The binder, a nanobody, covers a surface of dihydrofolate reductase made largely of loops, with helices alongside and a cleft that runs down to the strands of the enzyme's core. All structures and binding changes described here are computational predictions, not experimental observations.

Target sequence: MNLTIIAAISKNNVIGKYGEIPWYIPEDIKRFKDITFNHPVIMGRKTYESLSEKFKPLPGRKNIVLSNTLNEQSGIYLARNIEQAIGFTDNKDSFIIGGGEIYKKFLPFSNKLEITRVNQNVFGDILFPEINFSEWDLINREDRGFYSFLTYLRKNQQF

Starting nanobody: QVQLQESGGGLVQPGGSLRLSCAASGFTFSDYMMSWVRQAPGEGREWVSTIYGGGGGTYYADSVEGRFTIARDNVKNTLYLLMDSLKSDDTAVYYCARIHRLAVDPDGGYWGQGTQVTVSS

Structure prediction before any mutation:
Amino acid sequence: MNLTIIAAISKNNVIGKYGEIPWYIPEDIKRFKDITFNHPVIMGRKTYESLSEKFKPLPGRKNIVLSNTLNEQSGIYLARNIEQAIGFTDNKDSFIIGGGEIYKKFLPFSNKLEITRVNQNVFGDILFPEINFSEWDLINREDRGFYSFLTYLRKNQQF
Amino acid sequence: QVQLQESGGGLVQPGGSLRLSCAASGFTFSDYMMSWVRQAPGEGREWVSTIYGGGGGTYYADSVEGRFTIARDNVKNTLYLLMDSLKSDDTAVYYCARIHRLAVDPDGGYWGQGTQVTVSS
Repeated sequence: MNLTIIAAISKNNVIGKYGEIPWYIPEDIKRFKDITFNHPVIMGRKTYESLSEKFKPLPGRKNIVLSNTLNEQSGIYLARNIEQAIGFTDNKDSFIIGGGEIYKKFLPFSNKLEITRVNQNVFGDILFPEINFSEWDLINREDRGFYSFLTYLRKNQQF
Repeated sequence: QVQLQESGGGLVQPGGSLRLSCAASGFTFSDYMMSWVRQAPGEGREWVSTIYGGGGGTYYADSVEGRFTIARDNVKNTLYLLMDSLKSDDTAVYYCARIHRLAVDPDGGYWGQGTQVTVSS
């Protein structure tokens, strides 16, 4: 079972704010949908709340929301801690979709990264957590000019 | 309900200038980054510029940097694009947008209807 972080990251490590991004890459938006469809997705409350009503919850995916403050509601699996969120995956291949705090919390438990590297410096307060790349193997790279799709596997799985 | 409406497009000669406006409603404008995206005839949509909400940075595609200036008025809930030194390659429909990565294609966020800019001699 893979727990995969899927993220788009600027050259200076900025990820945008709760799903909203300072670049427009339609191939990446389609890729996000295609990769995550039919899989559980784990997100924070602000990322969930950033979705438009038409796409809340994200269609065709088991929506797991980690929050201490959100009330139970139909359409989502509400987790109060990391252990509950991972439990809701039922050992299926699952994706961590943000925001920044959620990426940070789940990075130690993740064994795969699906990164869109945007080769542009942007301003931003919300950064992707630092990655010790000596722990990760780059297993696929698809260059598109000002952005690239990168797939990493963890060399020595933790836990 | 989020609404974005662009205006200010038109026909201009090469080397000319235009100012585009985007009126925003249905959300707390100052909390959100805002972008301009353009679509030339027969082409896909191309990111132009982004400005952060509370007084952050501005960013530009290489093709427009130094010629275009993005700005916002958080009191009037209005986004602007000041376009100088226009070239024929700048001919496009210009959209005001809040871009969201997690939405399904082609609705990756909230978009206005667009305003046509035509640069011709």

Residues are numbered sequentially along each chain, without an antibody numbering scheme.

## Candidate 1: R101H

The binder's R101, in CDR3, reaches target A7, A8 and I21, makes a backbone hydrogen bond with G19, and forms a salt bridge with D28 despite the nearby positive charge of R31. With histidine here, computed binding goes down relative to the starting design. The variant has no reliable pose, so loss of reach and charge is only a plausible explanation.

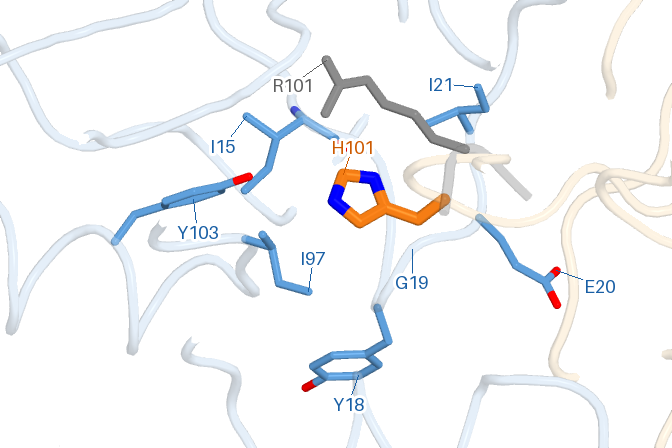
R101H laid onto the earlier pose, with the old side chain gray, the new one orange and target residues, including G19, E20 and I21, blue. Each close-up shows one of several predicted models, with close polar atoms joined by dashes; the text follows the consensus of the predictions, so the two can differ.

## Candidate 2: V104I

This edit enlarges a CDR3 valine that rests against target K33. Computed binding is essentially unchanged, and the starting design remains the running best. I104 finds no lasting contact, which suggests the extra carbon goes unused, although binder H100 gains a hydrogen bond to the target's S50 backbone.

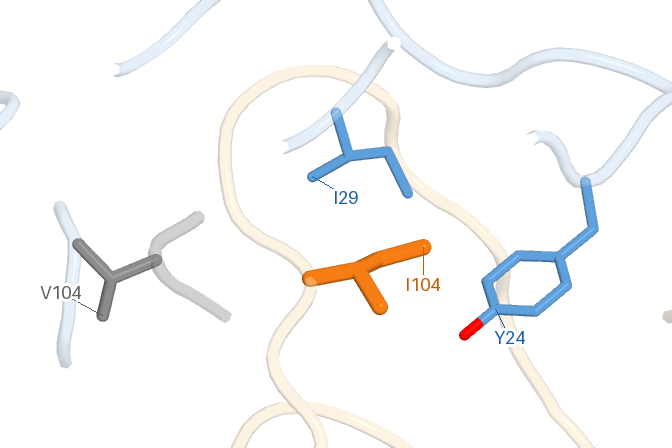
V104I, with the old binder laid onto the new pose and target Y24 and I29 shown.

## Candidate 3: D107Y

Tyrosine replaces a CDR3 aspartate that lies against target F55. The candidate performs about as well as the running best in silico and is not kept. Y107 only grazes target Y24, so the ring apparently adds little useful packing.

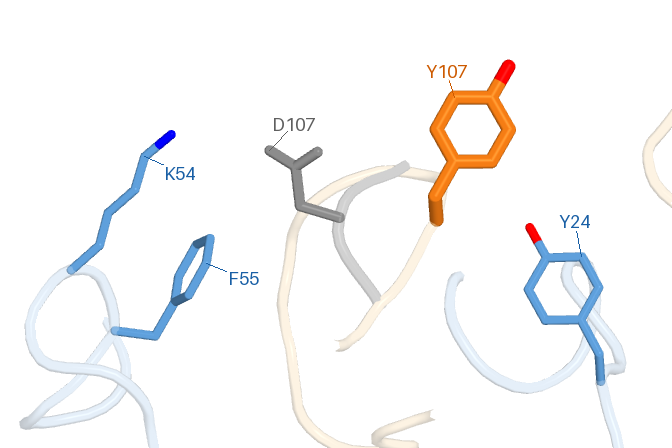
D107Y with target Y24, K54 and F55.

## Candidate 4: M33W

In CDR1, M33 touches the target loop at E20, I21 and P22. With tryptophan, the modelled interaction gets much stronger, and this becomes the running best.

W33 keeps those contacts, extends to target G16 and K17, and hydrogen-bonds to the backbone of F123. Nearby, binder Y52 shifts its hydrogen bond from target F123 to D125. The indole probably succeeds by spanning two loops, offering a broad face to one and an NH donor to the other.

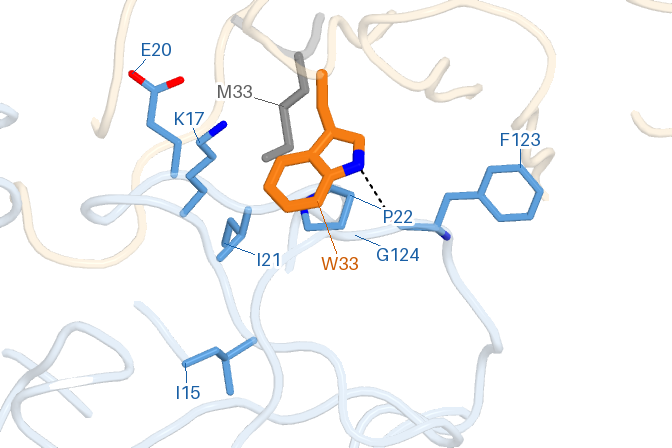
M33W with target K17, E20, I21, P22 and F123.

## Candidate 5: W33R

Arginine takes the place of the tryptophan lying between the target's G16–P22 loop and F123. This candidate underperforms the running best by a wide margin in silico. R33 hydrogen-bonds to the target's E20 backbone and forms a salt bridge with D125, but these polar links seem unable to replace the ring's packing.

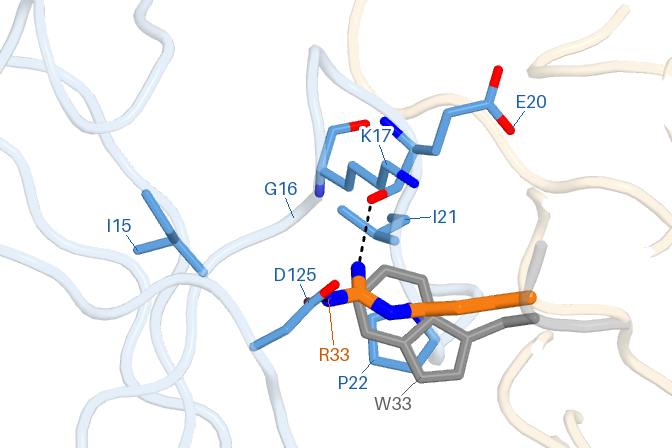
W33R with target E20, I21, P22 and D125.

## Candidate 6: W33L

The same tryptophan, with its broad loop contact and bond to target F123, becomes leucine. Computed binding falls sharply, so W33 stays. L33 touches only target I21 and P22, suggesting that a hydrophobic side chain also needs size, and perhaps a hydrogen-bond donor, at this position.

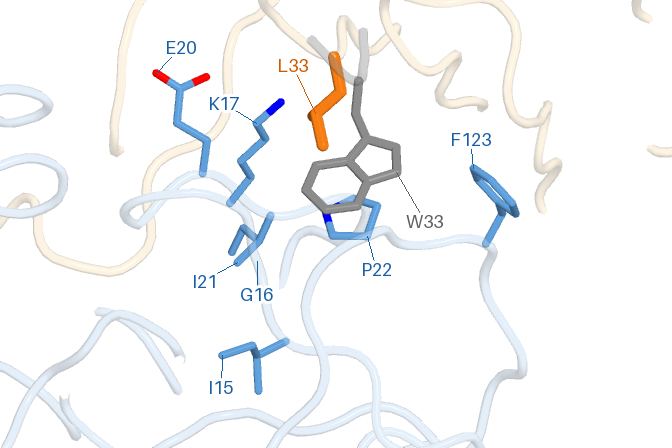
W33L with target G16, K17, I21, P22 and F123.

## Candidate 7: Y32N

The neighbouring CDR1 residue, Y32, leans on target E20. Changing it to asparagine leaves the modelled interaction about level, and the running best keeps tyrosine. N32 hydrogen-bonds to E20, while binder H100 loses its bond to the target's G19 backbone. These changes may roughly cancel.

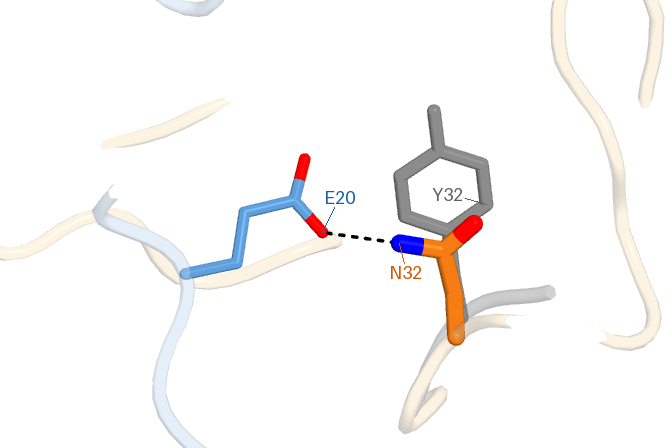
Y32N with target E20.

## Candidate 8: V104P

In the running best, CDR3's V104 touches target K33 and F55. Proline outperforms it in silico and is carried forward.

P104 retains only the F55 contact, but its neighbours gain: binder D105 now rests against target Y24 and hydrogen-bonds to it, and the backbone of binder D107 bonds to target S52. Proline restricts backbone rotation, so it may help by shaping the loop.

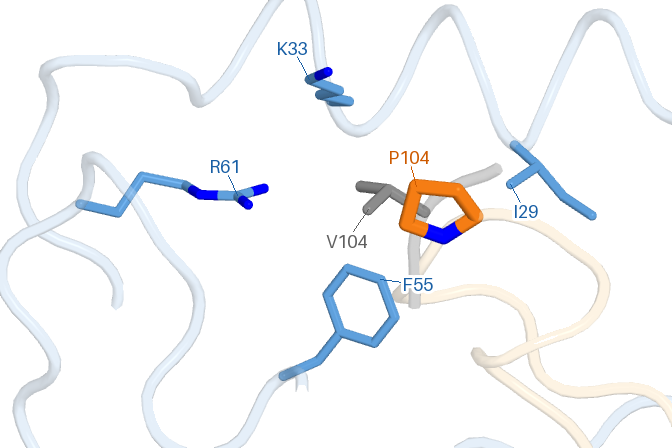
V104P with target I29, K33, F55 and R61.

## Candidate 9: D107E

Besides its backbone bond to target S52, CDR3's D107 now contacts K54 and F55 and forms a salt bridge with K54. When it is lengthened to glutamate, computed binding goes up, giving a new running best.

E107 keeps only the F55 contact, while binder D105 gains one with target I29. Binder R101 is also no longer close to target R31, which may ease repulsion. The contacts at 107 itself do not explain the gain.

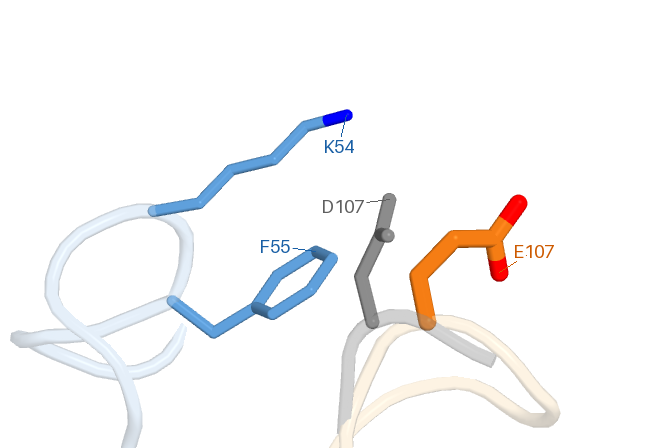
D107E with target K54 and F55.

## Candidate 10: I99K

I99, in CDR3, pairs backbone to backbone with target I21 and nestles against I21 and Y24. Lysine makes the modelled interaction much weaker and is dropped. No dependable pose emerges, but placing a charge against this nonpolar patch is a likely cost.

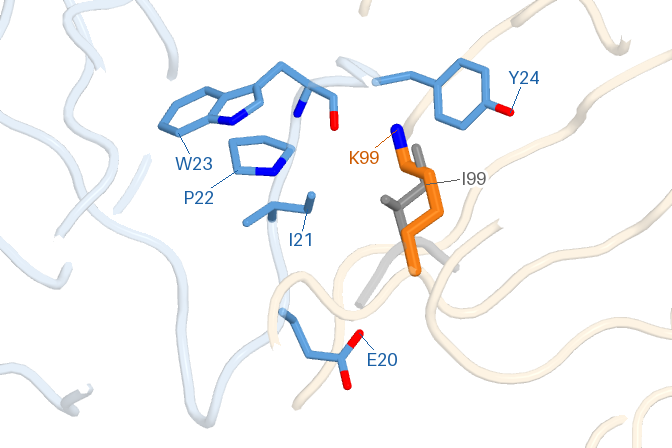
I99K with target I21, P22, W23 and Y24.

## Candidate 11: W33V

Valine replaces the CDR1 tryptophan that touches target G16, K17 and E20 through P22 and bonds to F123. In silico, the candidate greatly underperforms the running best. V33 reaches only P22, and binder Y52 loses its bond to target D125. A short, branched side chain presumably cannot bridge the two loops.

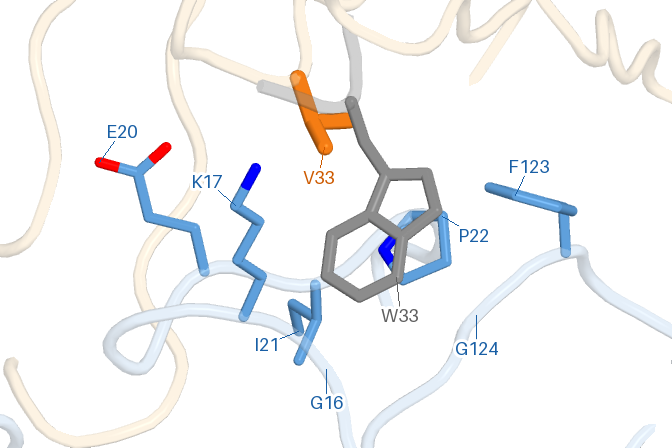
W33V with target G16, K17, E20, P22 and F123.

## Candidate 12: E107W

CDR3's E107, whose contact is target F55, becomes tryptophan. The modelled interaction gets weaker, and glutamate is retained. W107 touches both K54 and F55, but binder D105 loses target I29. The bulky ring may disturb the loop's fit, though the contacts leave the cause uncertain.

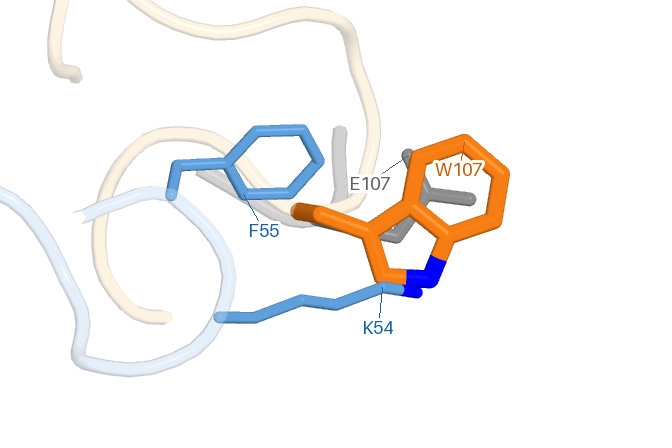
E107W with target K54 and F55.

## Candidate 13: L102M

L102, in CDR3, sits against target G19 and F32. Computed binding goes down with methionine, so leucine stays. M102 keeps F32 and reaches T47 and I97 but gives up G19, and binder D105 again loses target I29. The more flexible chain may seat the loop less well despite its reach.

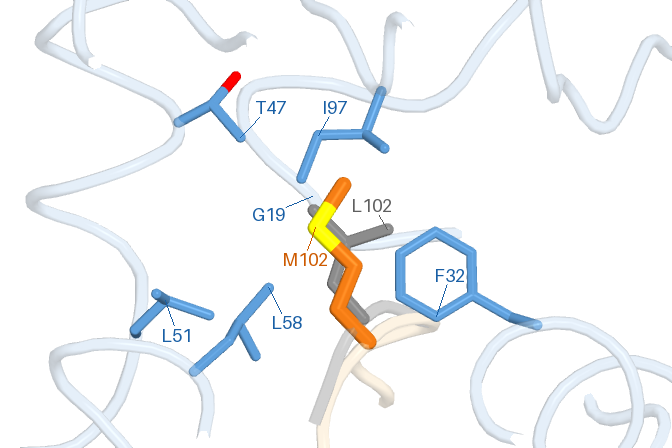
L102M with target G19, F32, T47 and I97.

## Candidate 14: R101I

Isoleucine replaces the CDR3 arginine that contacts target A7, A8 and I21 and pairs with D28. The result underperforms the running best in silico. I101 preserves the backbone bond with target G19 and touches I21, D28, I29 and F32. This packing probably falls short of repaying the lost salt bridge and the reach to A7 and A8.

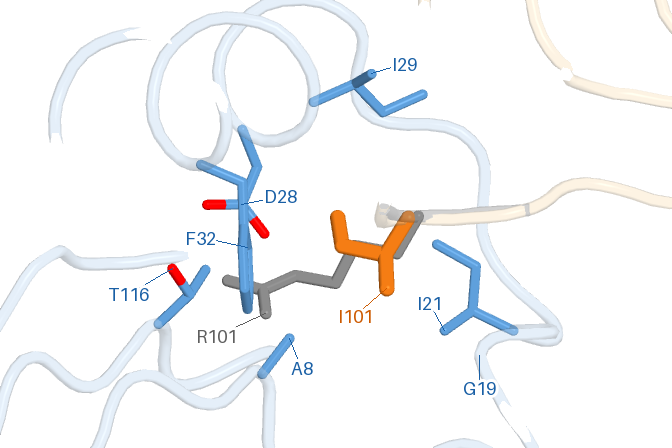
R101I with target A8, G19, I21, D28, I29 and F32.

## Candidate 15: R101K

This edit exchanges the same arginine, anchored at target A7, A8 and D28, for lysine. Computed binding drops steeply, and R101 stays. K101 holds on to target G19 and I21 but neither reaches the alanines nor pairs with D28. An unpartnered charge in the cleft could explain why lysine costs more than neutral isoleucine.

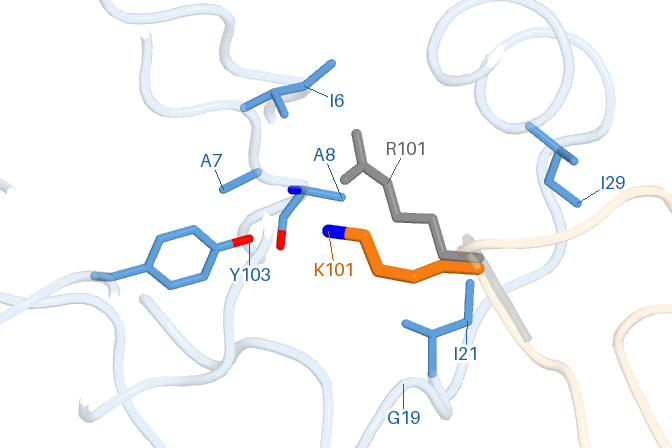
R101K with target A7, A8, G19 and I21.

## The resulting design and the target's preferences

The best design overall is candidate 9, which carries M33W, V104P and D107E. It far outperforms the starting nanobody in silico, and its interface is predicted with confidence.

Final sequence: QVQLQESGGGLVQPGGSLRLSCAASGFTFSDYWMSWVRQAPGEGREWVSTIYGGGGGTYYADSVEGRFTIARDNVKNTLYLLMDSLKSDDTAVYYCARIHRLAPDPEGGYWGQGTQVTVSS

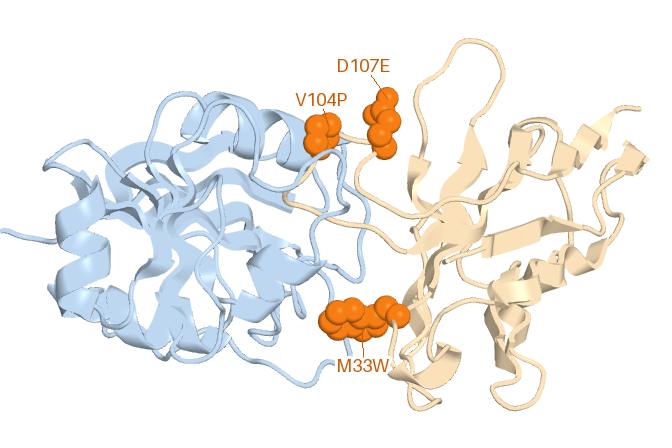
The whole final complex, with the target pale blue, the binder pale orange and side chains that differ from the start as orange spheres.

The predictions favor an interface carried by binder positions 33, 99 and 101. At 33 they favor tryptophan, which covers the target's G16–P22 loop and bonds to the F123 backbone. At 99 they favor nonpolar isoleucine against target I21 and Y24. At 101 they favor arginine, long enough to reach target A7 and A8, with a flat, charged guanidinium group to pair with D28.

Further along CDR3, the preference is for leucine at 102 against target F32, with proline at 104 and glutamate at 107 beside target F55. Binder position 32 accepts either tyrosine or asparagine. The predictions argue against smaller aliphatic residues or arginine at 33, lysine at 99, methionine at 102 and tryptophan at 107. They also disfavor every replacement tried at 101, where keeping the positive charge alone is not enough.